Nanobody design against a DUF3081 family protein

A tyrosine in a loop of the target lies at the centre of this site, with an aspartate two places before it, a phenylalanine on a neighbouring loop and a helix to one side. The target is a DUF3081 family protein from Oceanospirillaceae, possibly just one domain of it, and the binder is a nanobody. All structures and binding effects here are computed, not measured, and may be mistaken.

Target sequence: MNAKVYSLLKLFEIITRHGQPTSEGKALQGITVSSDADGYQLEFRSNGVRISIGFHNTYLETGESKQALSQFFKKADRLLKSYEQQRVVG

Starting nanobody: QVQLVEYGGGSVQAGGYLRLSCVASGSIISIYAMGWYRQAPGKERELVASISRRGRTYYADSVKGRFTISRDNAKNTVYLQMNSLKPEDTAVYYCAAFSLERPPSFYWGQGTQVTVSS

The predicted pose of the binder on its target:
Amino acid sequence: MNAKVYSLLKLFEIITRHGQPTSEGKALQGITVSSDADGYQLEFRSNGVRISIGFHNTYLETGESKQALSQFFKKADRLLKSYEQQRVVG
Amino acid sequence: QVQLVEYGGGSVQAGGYLRLSCVASGSIISIYAMGWYRQAPGKERELVASISRRGRTYYADSVKGRFTISRDNAKNTVYLQMNSLKPEDTAVYYCAAFSLERPPSFYWGQGTQVTVSS
């Protein structure tokens, strides 16, 4: 499994567990996650960024700019580390 | 963790047919979207057909009308019926499973070779 995809699947779980309900799914620190009823795809949405993982597109990223994508992944990495750091300390 | 094993690959002449099976173990496939991908030499792996947890199907344009995917949850098995085979269908065919359960995961079989000669 691609390391980037693996990390995003972990982030999906973090946001579904710790995020707040929204009309489209669960949101945590400006990242919203959702999934389809058929179980084919999951999706991340954040300011100008959309990432989809699943059967129809094993991985598809769309960003309004390289900077938007870079900012998204920096935030994703910080969230992943934060929850791993908290678990280790706790 | 689900393990997937493909059966039914082989060699056939153009116009022929094959039926692939994907037998799962270690988990019940009813909770997975299931599908078949294929990869020809020098090409990227591509989705051929999928079937959702609810039985909804999808087919790549190149196989519509010729291939049929089905699932038998009681036998923990997914099938791909391949009719009117063409040399362009030559590839390694992989069974895949995707779960949205915690954590979301992809699972892949080892693949089975399909060769269609003219």
């Amino acid at each position: 499994m691609n390391a980037k995809v693996y990390s995003l699947l972990k982030l999906f779980e973090i946001i579904t567990r710790h995020g707040q309900p929204t009309s489209e799914g669960k949101a945590l620190q400006g990242i919203t996650v959702s999934s389809d009823a058929d179980g084919y795809q999951l999706e991340f949405r954040s300011n100008g960024v959309r990432i989809s993982i699943g059967f129809h597109n094993t991985y598809l990223e769309t960003g309004e700019s390289k900077q938007a994508l870079s900012q998204f992944f920096k935030k994703a990495d910080r969230l992943l580390k934060s929850y791993e750091q908290q678990r280790v300390v706790g | 963790q689900v393990q997937l094993v493909e059966y039914g690959g082989g060699s056939v002449q153009a116009g022929g047919y094959l039926r692939l099976s994907c037998v799962a173990s270690g988990s019940i496939i009813s909770i997975y979207a299931m599908g078949w991908y294929r990869q020809a030499p020098g090409k990227e792996r591509e989705l051929v057909a999928s079937i959702s947890r609810r039985g909804r199907t999808y087919y790549a344009d190149s196989v519509k009308g010729r291939f049929t995917i089905s699932r038998d949850n009681a036998k923990n098995t997914v099938y791909l019926q391949m009719n009117s085979l063409k040399p362009e269908d030559t590839a390694v065919y992989y069974c895949a499973a995707f779960s949205l359960e915690r954590p979301p995961s992809f699972y892949w079989g080892q693949g089975t070779q399909v060769t269609v000669s003219s």

Numbering is sequential along each chain and follows no antibody scheme. At the start, the binder's CDR2 loop meets target Asp38 and Tyr40, framework residues Tyr37 and Leu47 cover target Phe55, and CDR3 stretches from Phe55 to the helix. Each step makes replacements in the binder and is compared with the parent, the best design so far.

Step 1. If Ser52Trp goes ahead, the parent is predicted to remain by far the better binder. In CDR2, Ser52 hydrogen-bonds to target Asp38 and lies close against Tyr40. The variant cannot be placed reliably on the target, probably because an indole needs much more room and lacks serine's hydroxyl.

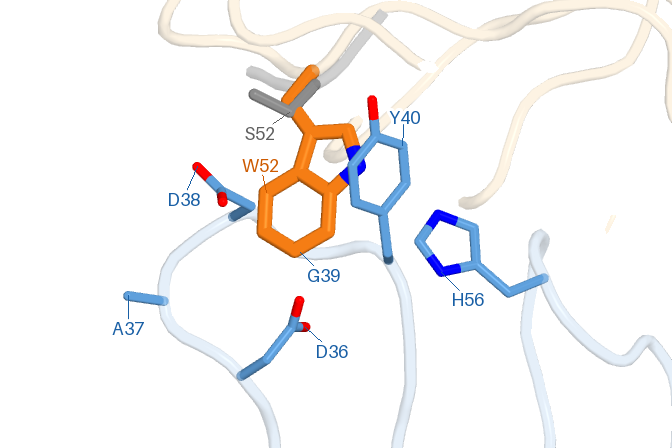
Ser52Trp laid onto the parent's pose near target Asp38 and Tyr40, with the old side chain gray, the new one orange and target residues blue. Each close-up shows one of several predicted models, with close polar atoms joined by dashes; the text goes by what most predictions agree on, which may be fewer bonds.

Step 2. The affinity of the Ile51Val + Arg53Ile + Ser105Gly variant is estimated to be higher than the parent's. In CDR2, Ile53 gives up arginine's hydrogen bond to the target Ala37 backbone, but rests against Asp38 and Gly39 and bonds to Asp38 backbone to backbone. Val51 loses a backbone bond to target Tyr40, while CDR3 position 105 only grazes target Leu9 either way. A closer fit to the loop may help, though no single replacement can be credited. This variant becomes the parent.

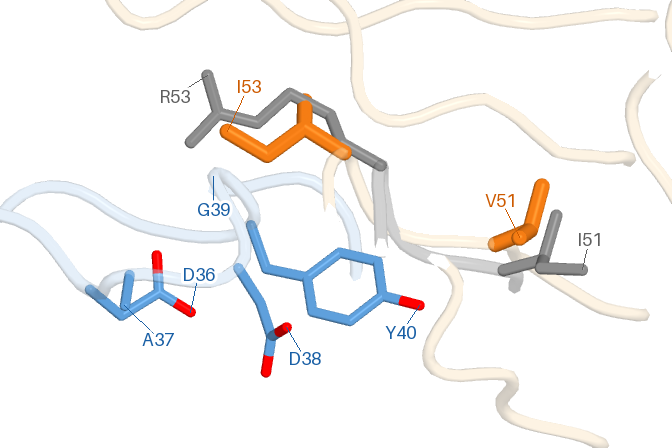
Arg53Ile and Ile51Val beside the target loop from Asp36 to Tyr40.

Step 3. On this prediction, Val51Phe + Phe98Trp + Pro104Leu would make binding much weaker. Position 51 stays marginal. In CDR3, Trp98 keeps phenylalanine's contacts, reaches target Leu9 and bonds to the Tyr40 backbone, while Leu104 adds a backbone bond to target Glu13. However, binder Arg102 comes near the like charge of target Arg17, and two neighbouring contacts go. The larger side chains may displace CDR3.

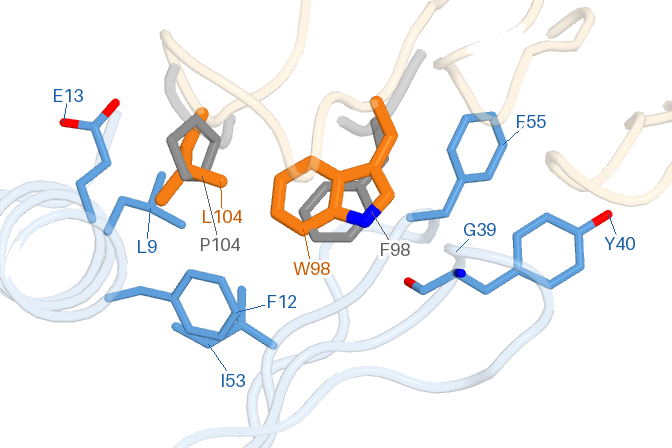
Phe98Trp and Pro104Leu with target Leu9, Phe12, Glu13, Tyr40 and Phe55.

Step 4. With Arg56Met, the parent is expected to stay well ahead as a binder. Methionine still touches target Asp38 and keeps the backbone bond to Tyr40, but it cannot form arginine's salt bridge to Asp38. Binder Ile53 also loses its hold on that loop. Despite new contacts nearby, the charge pair appears important for anchoring CDR2.

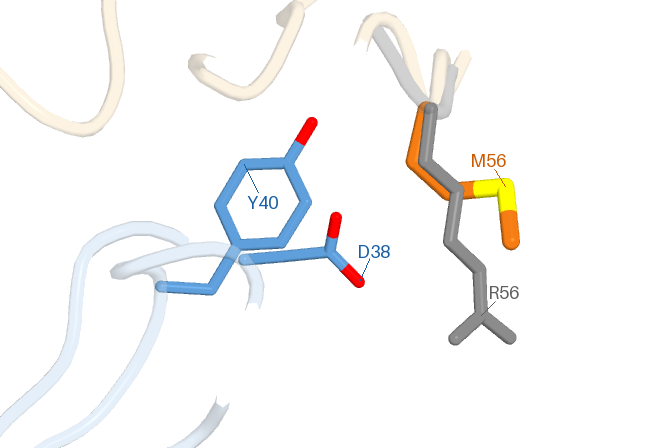
Arg56Met beside target Asp38 and Tyr40.

Step 5. The Phe98Leu variant's affinity is estimated to be far below the parent's. Binder Phe98 sits among target Tyr40, Leu42, Ile53, Gly54 and Phe55, and with leucine no dependable complex emerges. Hydrophobicity alone seems insufficient: a smaller, branched side chain probably cannot cover what the flat ring does.

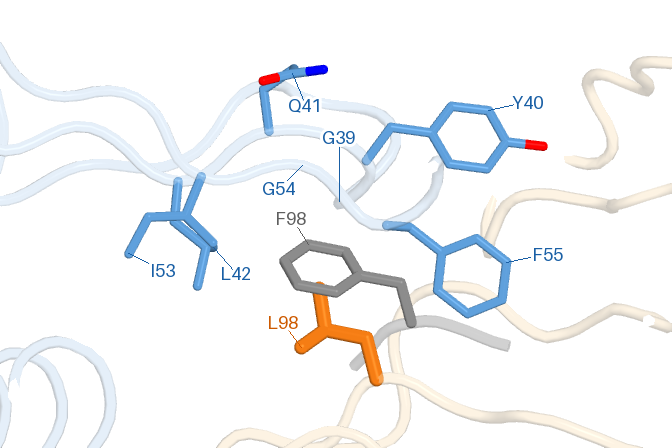
Phe98Leu among target Tyr40, Leu42, Ile53, Gly54 and Phe55.

Step 6. Ser50Arg + Tyr58Glu is predicted to weaken binding greatly. In the parent's CDR2, Ser50 hydrogen-bonds to target Tyr40 and His56, and Tyr58 leans on His56. The variant has no trustworthy pose. Arginine may crowd the serine's niche, or the lost ring may matter; this step cannot separate them.

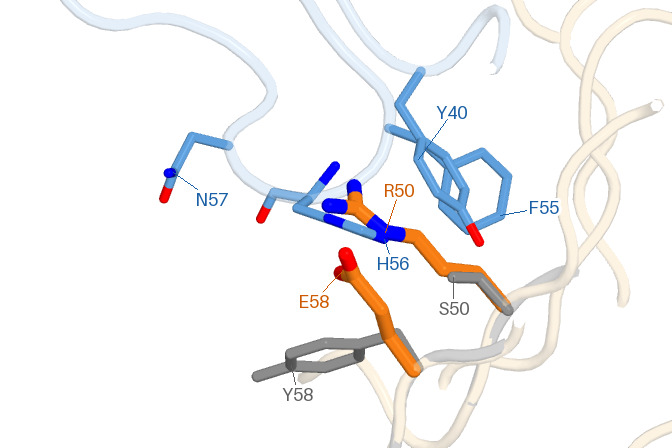
Ser50Arg and Tyr58Glu laid onto the parent's pose near target Tyr40, Phe55 and His56.

Step 7. If Ala97Ser is made, the model leaves the parent a much better binder. This CDR3 position only brushes target Phe55, before and after, so its own contacts do not explain the loss. The effect may be indirect, since binder Phe98 loses target Tyr40 and binder Ile53 no longer rests against target Asp38 and Gly39.

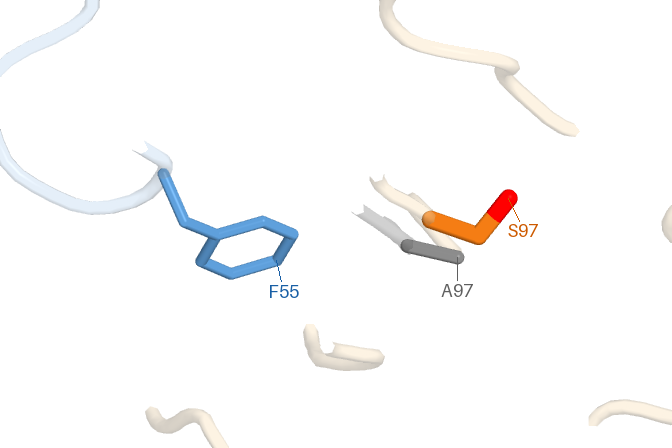
Ala97Ser near target Phe55.

Step 8. Estimated affinity for Leu100Val + Arg102Leu exceeds that of the parent. In CDR3, Val100 keeps target Ser35 and Gly39 but lets go of Leu42. Arg102 has no steady partner in the parent, whereas Leu102 lies along the target helix at Glu13, Thr16 and Arg17. A neutral side chain plausibly settles on their nonpolar portions without being repelled by Arg17, although its share of the gain is not isolated. Both replacements are carried forward.

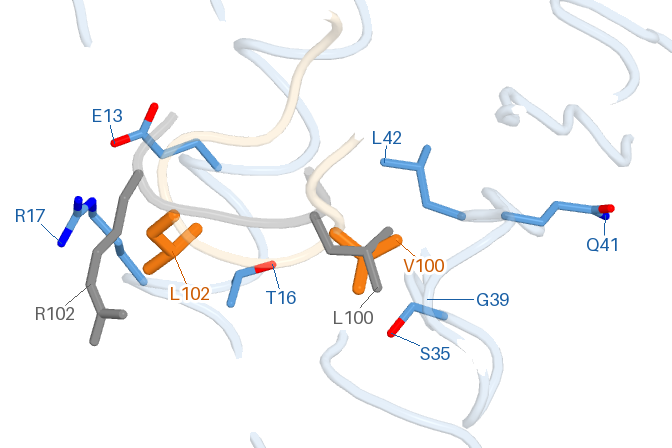
Leu100Val and Arg102Leu with target Glu13, Thr16, Arg17, Ser35 and Gly39.

Step 9. By this calculation, Arg54Pro + Val100Arg + Pro104Arg would make binding far weaker. Arg100 gains hydrogen bonds to the backbone of target Asp36 and Ala37, and Arg104 forms a salt bridge with target Glu13. Against that, Pro54 loses target Ala37, position 104 trades target Leu9 for Leu42, and binder Leu102 leaves target Thr16 and Arg17. The new polar bonds apparently fail to repay the disturbed fit.

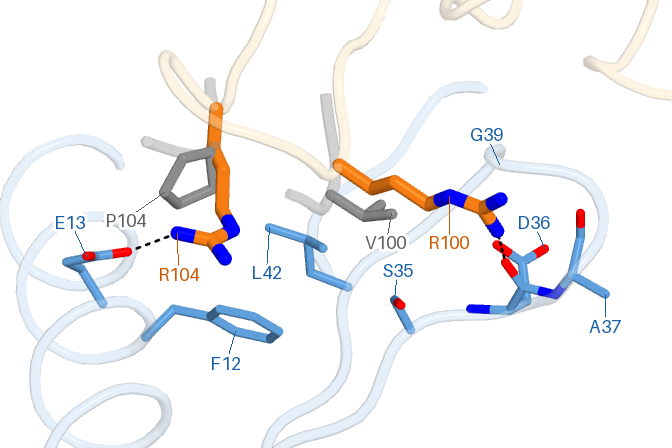
Val100Arg and Pro104Arg with target Phe12, Glu13, Asp36, Ala37 and Leu42.

Step 10. Should Ser52Ile + Tyr58Leu + Phe98Tyr go ahead, the parent is predicted to bind far better. No convincing arrangement is found. The variant removes the hydroxyl that bonds to target Asp38 and the ring against target His56, and adds a hydroxyl facing a largely nonpolar patch. Any of these could be responsible.

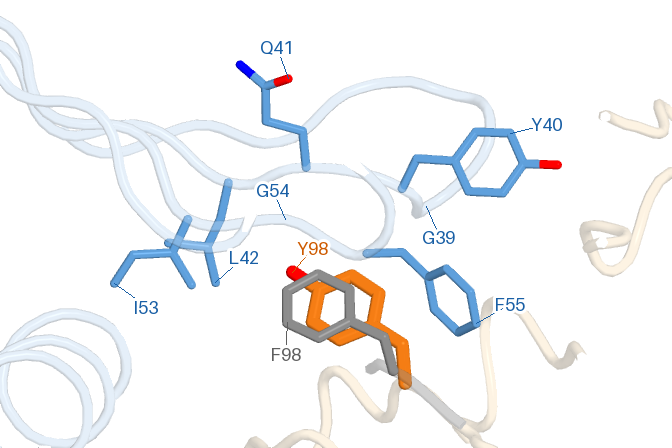
Phe98Tyr laid onto the parent's pose among target Tyr40, Leu42, Ile53 and Phe55.

Step 11. The Pro104Asn variant's computed affinity falls well short of the parent's. Binder Pro104 rests on target Leu9, Phe12 and Glu13, and with asparagine the binding pose becomes uncertain. Proline probably supplies both a compact nonpolar surface and a restraint on CDR3, neither of which the amide offers.

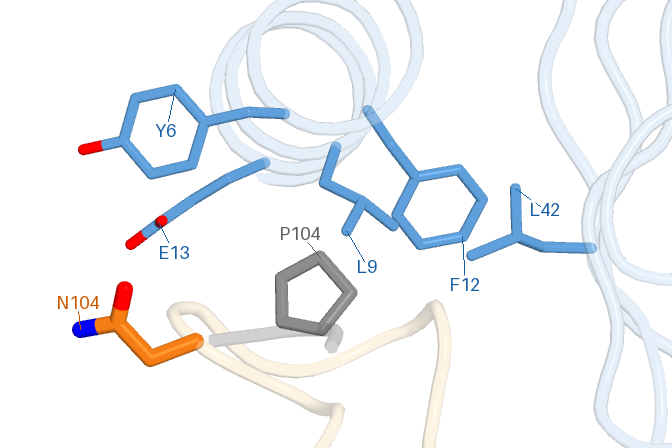
Pro104Asn laid onto the parent's pose beside target Leu9, Phe12 and Glu13.

Step 12. Ala96Ile + Phe98Met would, as modelled, weaken binding sharply. Both CDR3 positions contact target Phe55 in the parent, and the variant finds no reliable placement. Isoleucine may be too bulky for the alanine's space, and flexible methionine may be a poor substitute for a ring.

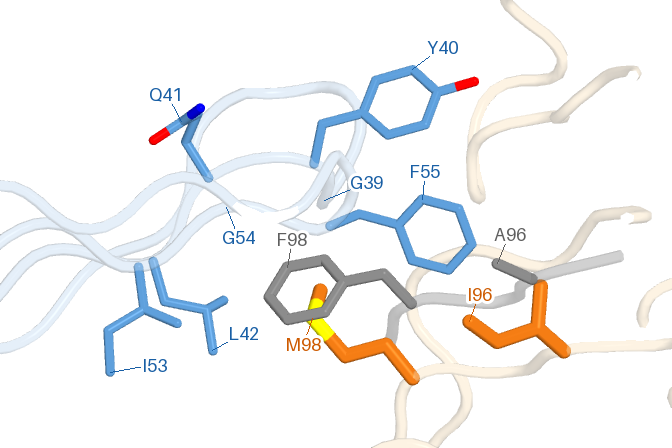
Phe98Met and Ala96Ile near target Tyr40, Leu42 and Phe55.

Step 13. If Ser52Leu + Phe98Arg is adopted, the parent is expected to outperform it by a wide margin. The complex cannot be modelled with confidence. Leucine cannot make serine's side-chain bond to target Asp38, and arginine brings charge to the patch around target Leu42 and Phe55. Both positions have already proved sensitive on their own.

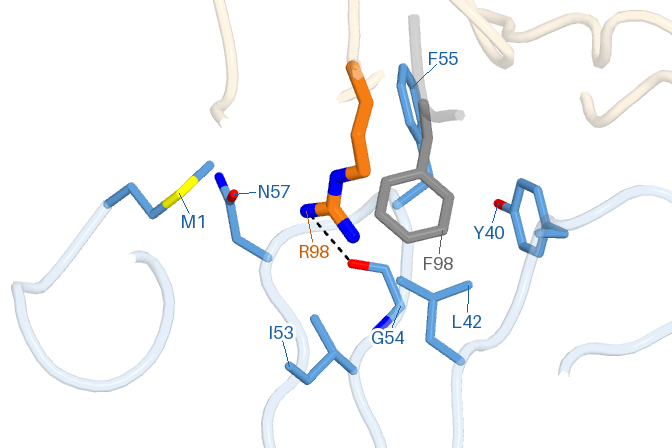
Phe98Arg among target Tyr40, Leu42, Ile53 and Phe55.

Step 14. The affinity of Ala33Lys + Arg54Ser + Arg56Tyr is estimated to be much lower than the parent's, and its pose is unresolved. A long lysine replaces the small CDR1 alanine against target Tyr40, while both CDR2 arginines beside target Asp38 disappear. Crowding and the lost salt bridge from position 56 are both plausible causes.

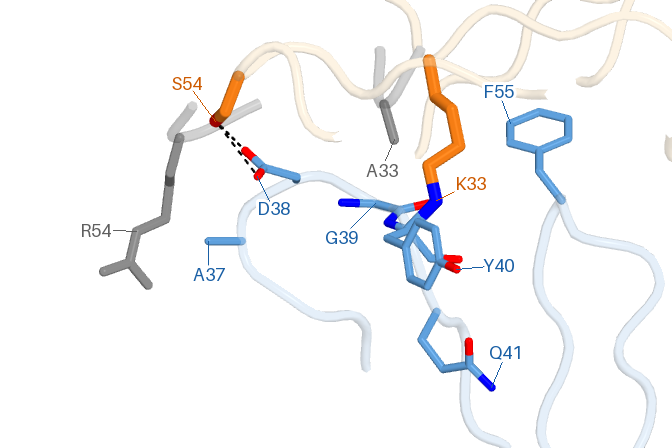
Ala33Lys and Arg54Ser near target Ala37, Asp38 and Tyr40.

Step 15. On this prediction, Phe98Gln would make binding considerably weaker. Glutamine hydrogen-bonds to the backbone of target Gly39, Tyr40 and Phe55, but of the ring's broad packing only that against Phe55 survives. As with leucine, the loss suggests that this position needs to cover the whole patch, and polar bonds do not compensate.

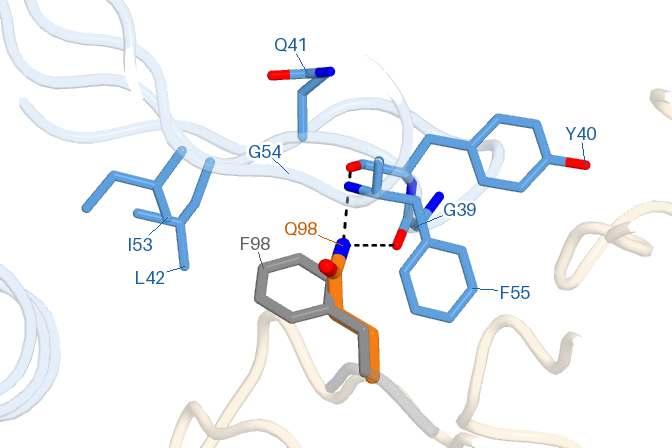
Phe98Gln with target Gly39, Tyr40, Leu42 and Phe55.

Step 16. With Ile53Arg, the parent is predicted to be outperformed as a binder. Arginine keeps isoleucine's contacts with target Asp38 and Gly39, including the backbone bond, and adds hydrogen bonds to the backbone of Asp36 and Ala37. Its long, positive side chain likely suits this acidic loop. The replacement is kept, and since it restores the starting residue, the gain in step 2 may have owed little to isoleucine itself.

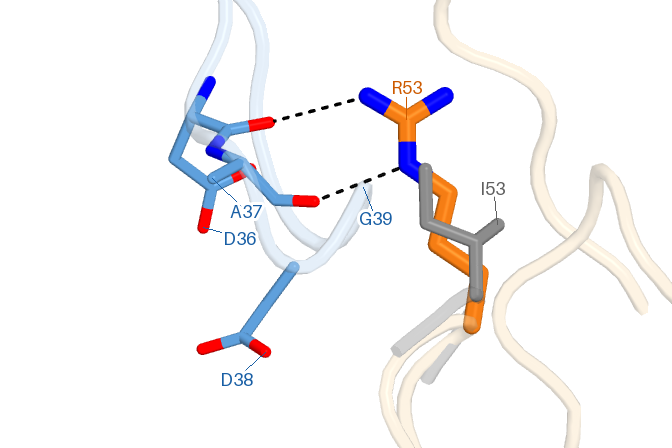
Ile53Arg beside target Asp36, Ala37, Asp38 and Gly39.

The best design overall comes from step 16 and differs from the start by Ile51Val + Leu100Val + Arg102Leu + Ser105Gly. It is predicted to bind far better than the starting nanobody, with a confidently modelled interface.

Final nanobody: QVQLVEYGGGSVQAGGYLRLSCVASGSIISIYAMGWYRQAPGKERELVASVSRRGRTYYADSVKGRFTISRDNAKNTVYLQMNSLKPEDTAVYYCAAFSVELPPGFYWGQGTQVTVSS

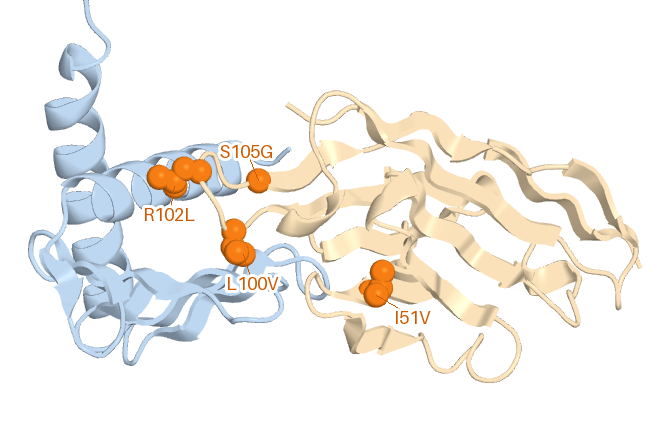
The whole final complex, with the target pale blue, the binder pale orange and side chains that differ from the start as orange spheres.

The predictions favor a binder that serves three parts of this target. At the loop carrying target Asp38 and Tyr40, they favor a small hydrogen-bonding serine at binder position 52 and arginines at 53 and 56; Ser50 and Arg54 also contact this loop, though neither is tested alone. At the patch around target Leu42 and Phe55, they favor phenylalanine at binder position 98 and alanine at 97, with Tyr37, Leu47 and Ala96 also covering Phe55. Along the target helix, they favor proline at binder position 104 and, as a pair, valine at 100 with leucine at 102.

They argue against bulk at binder position 52, loss of the charge at 56, replacement of the ring at 98, and polar side chains at 97 or 104. Above all, they discourage gaining hydrogen bonds or salt bridges at the expense of close packing.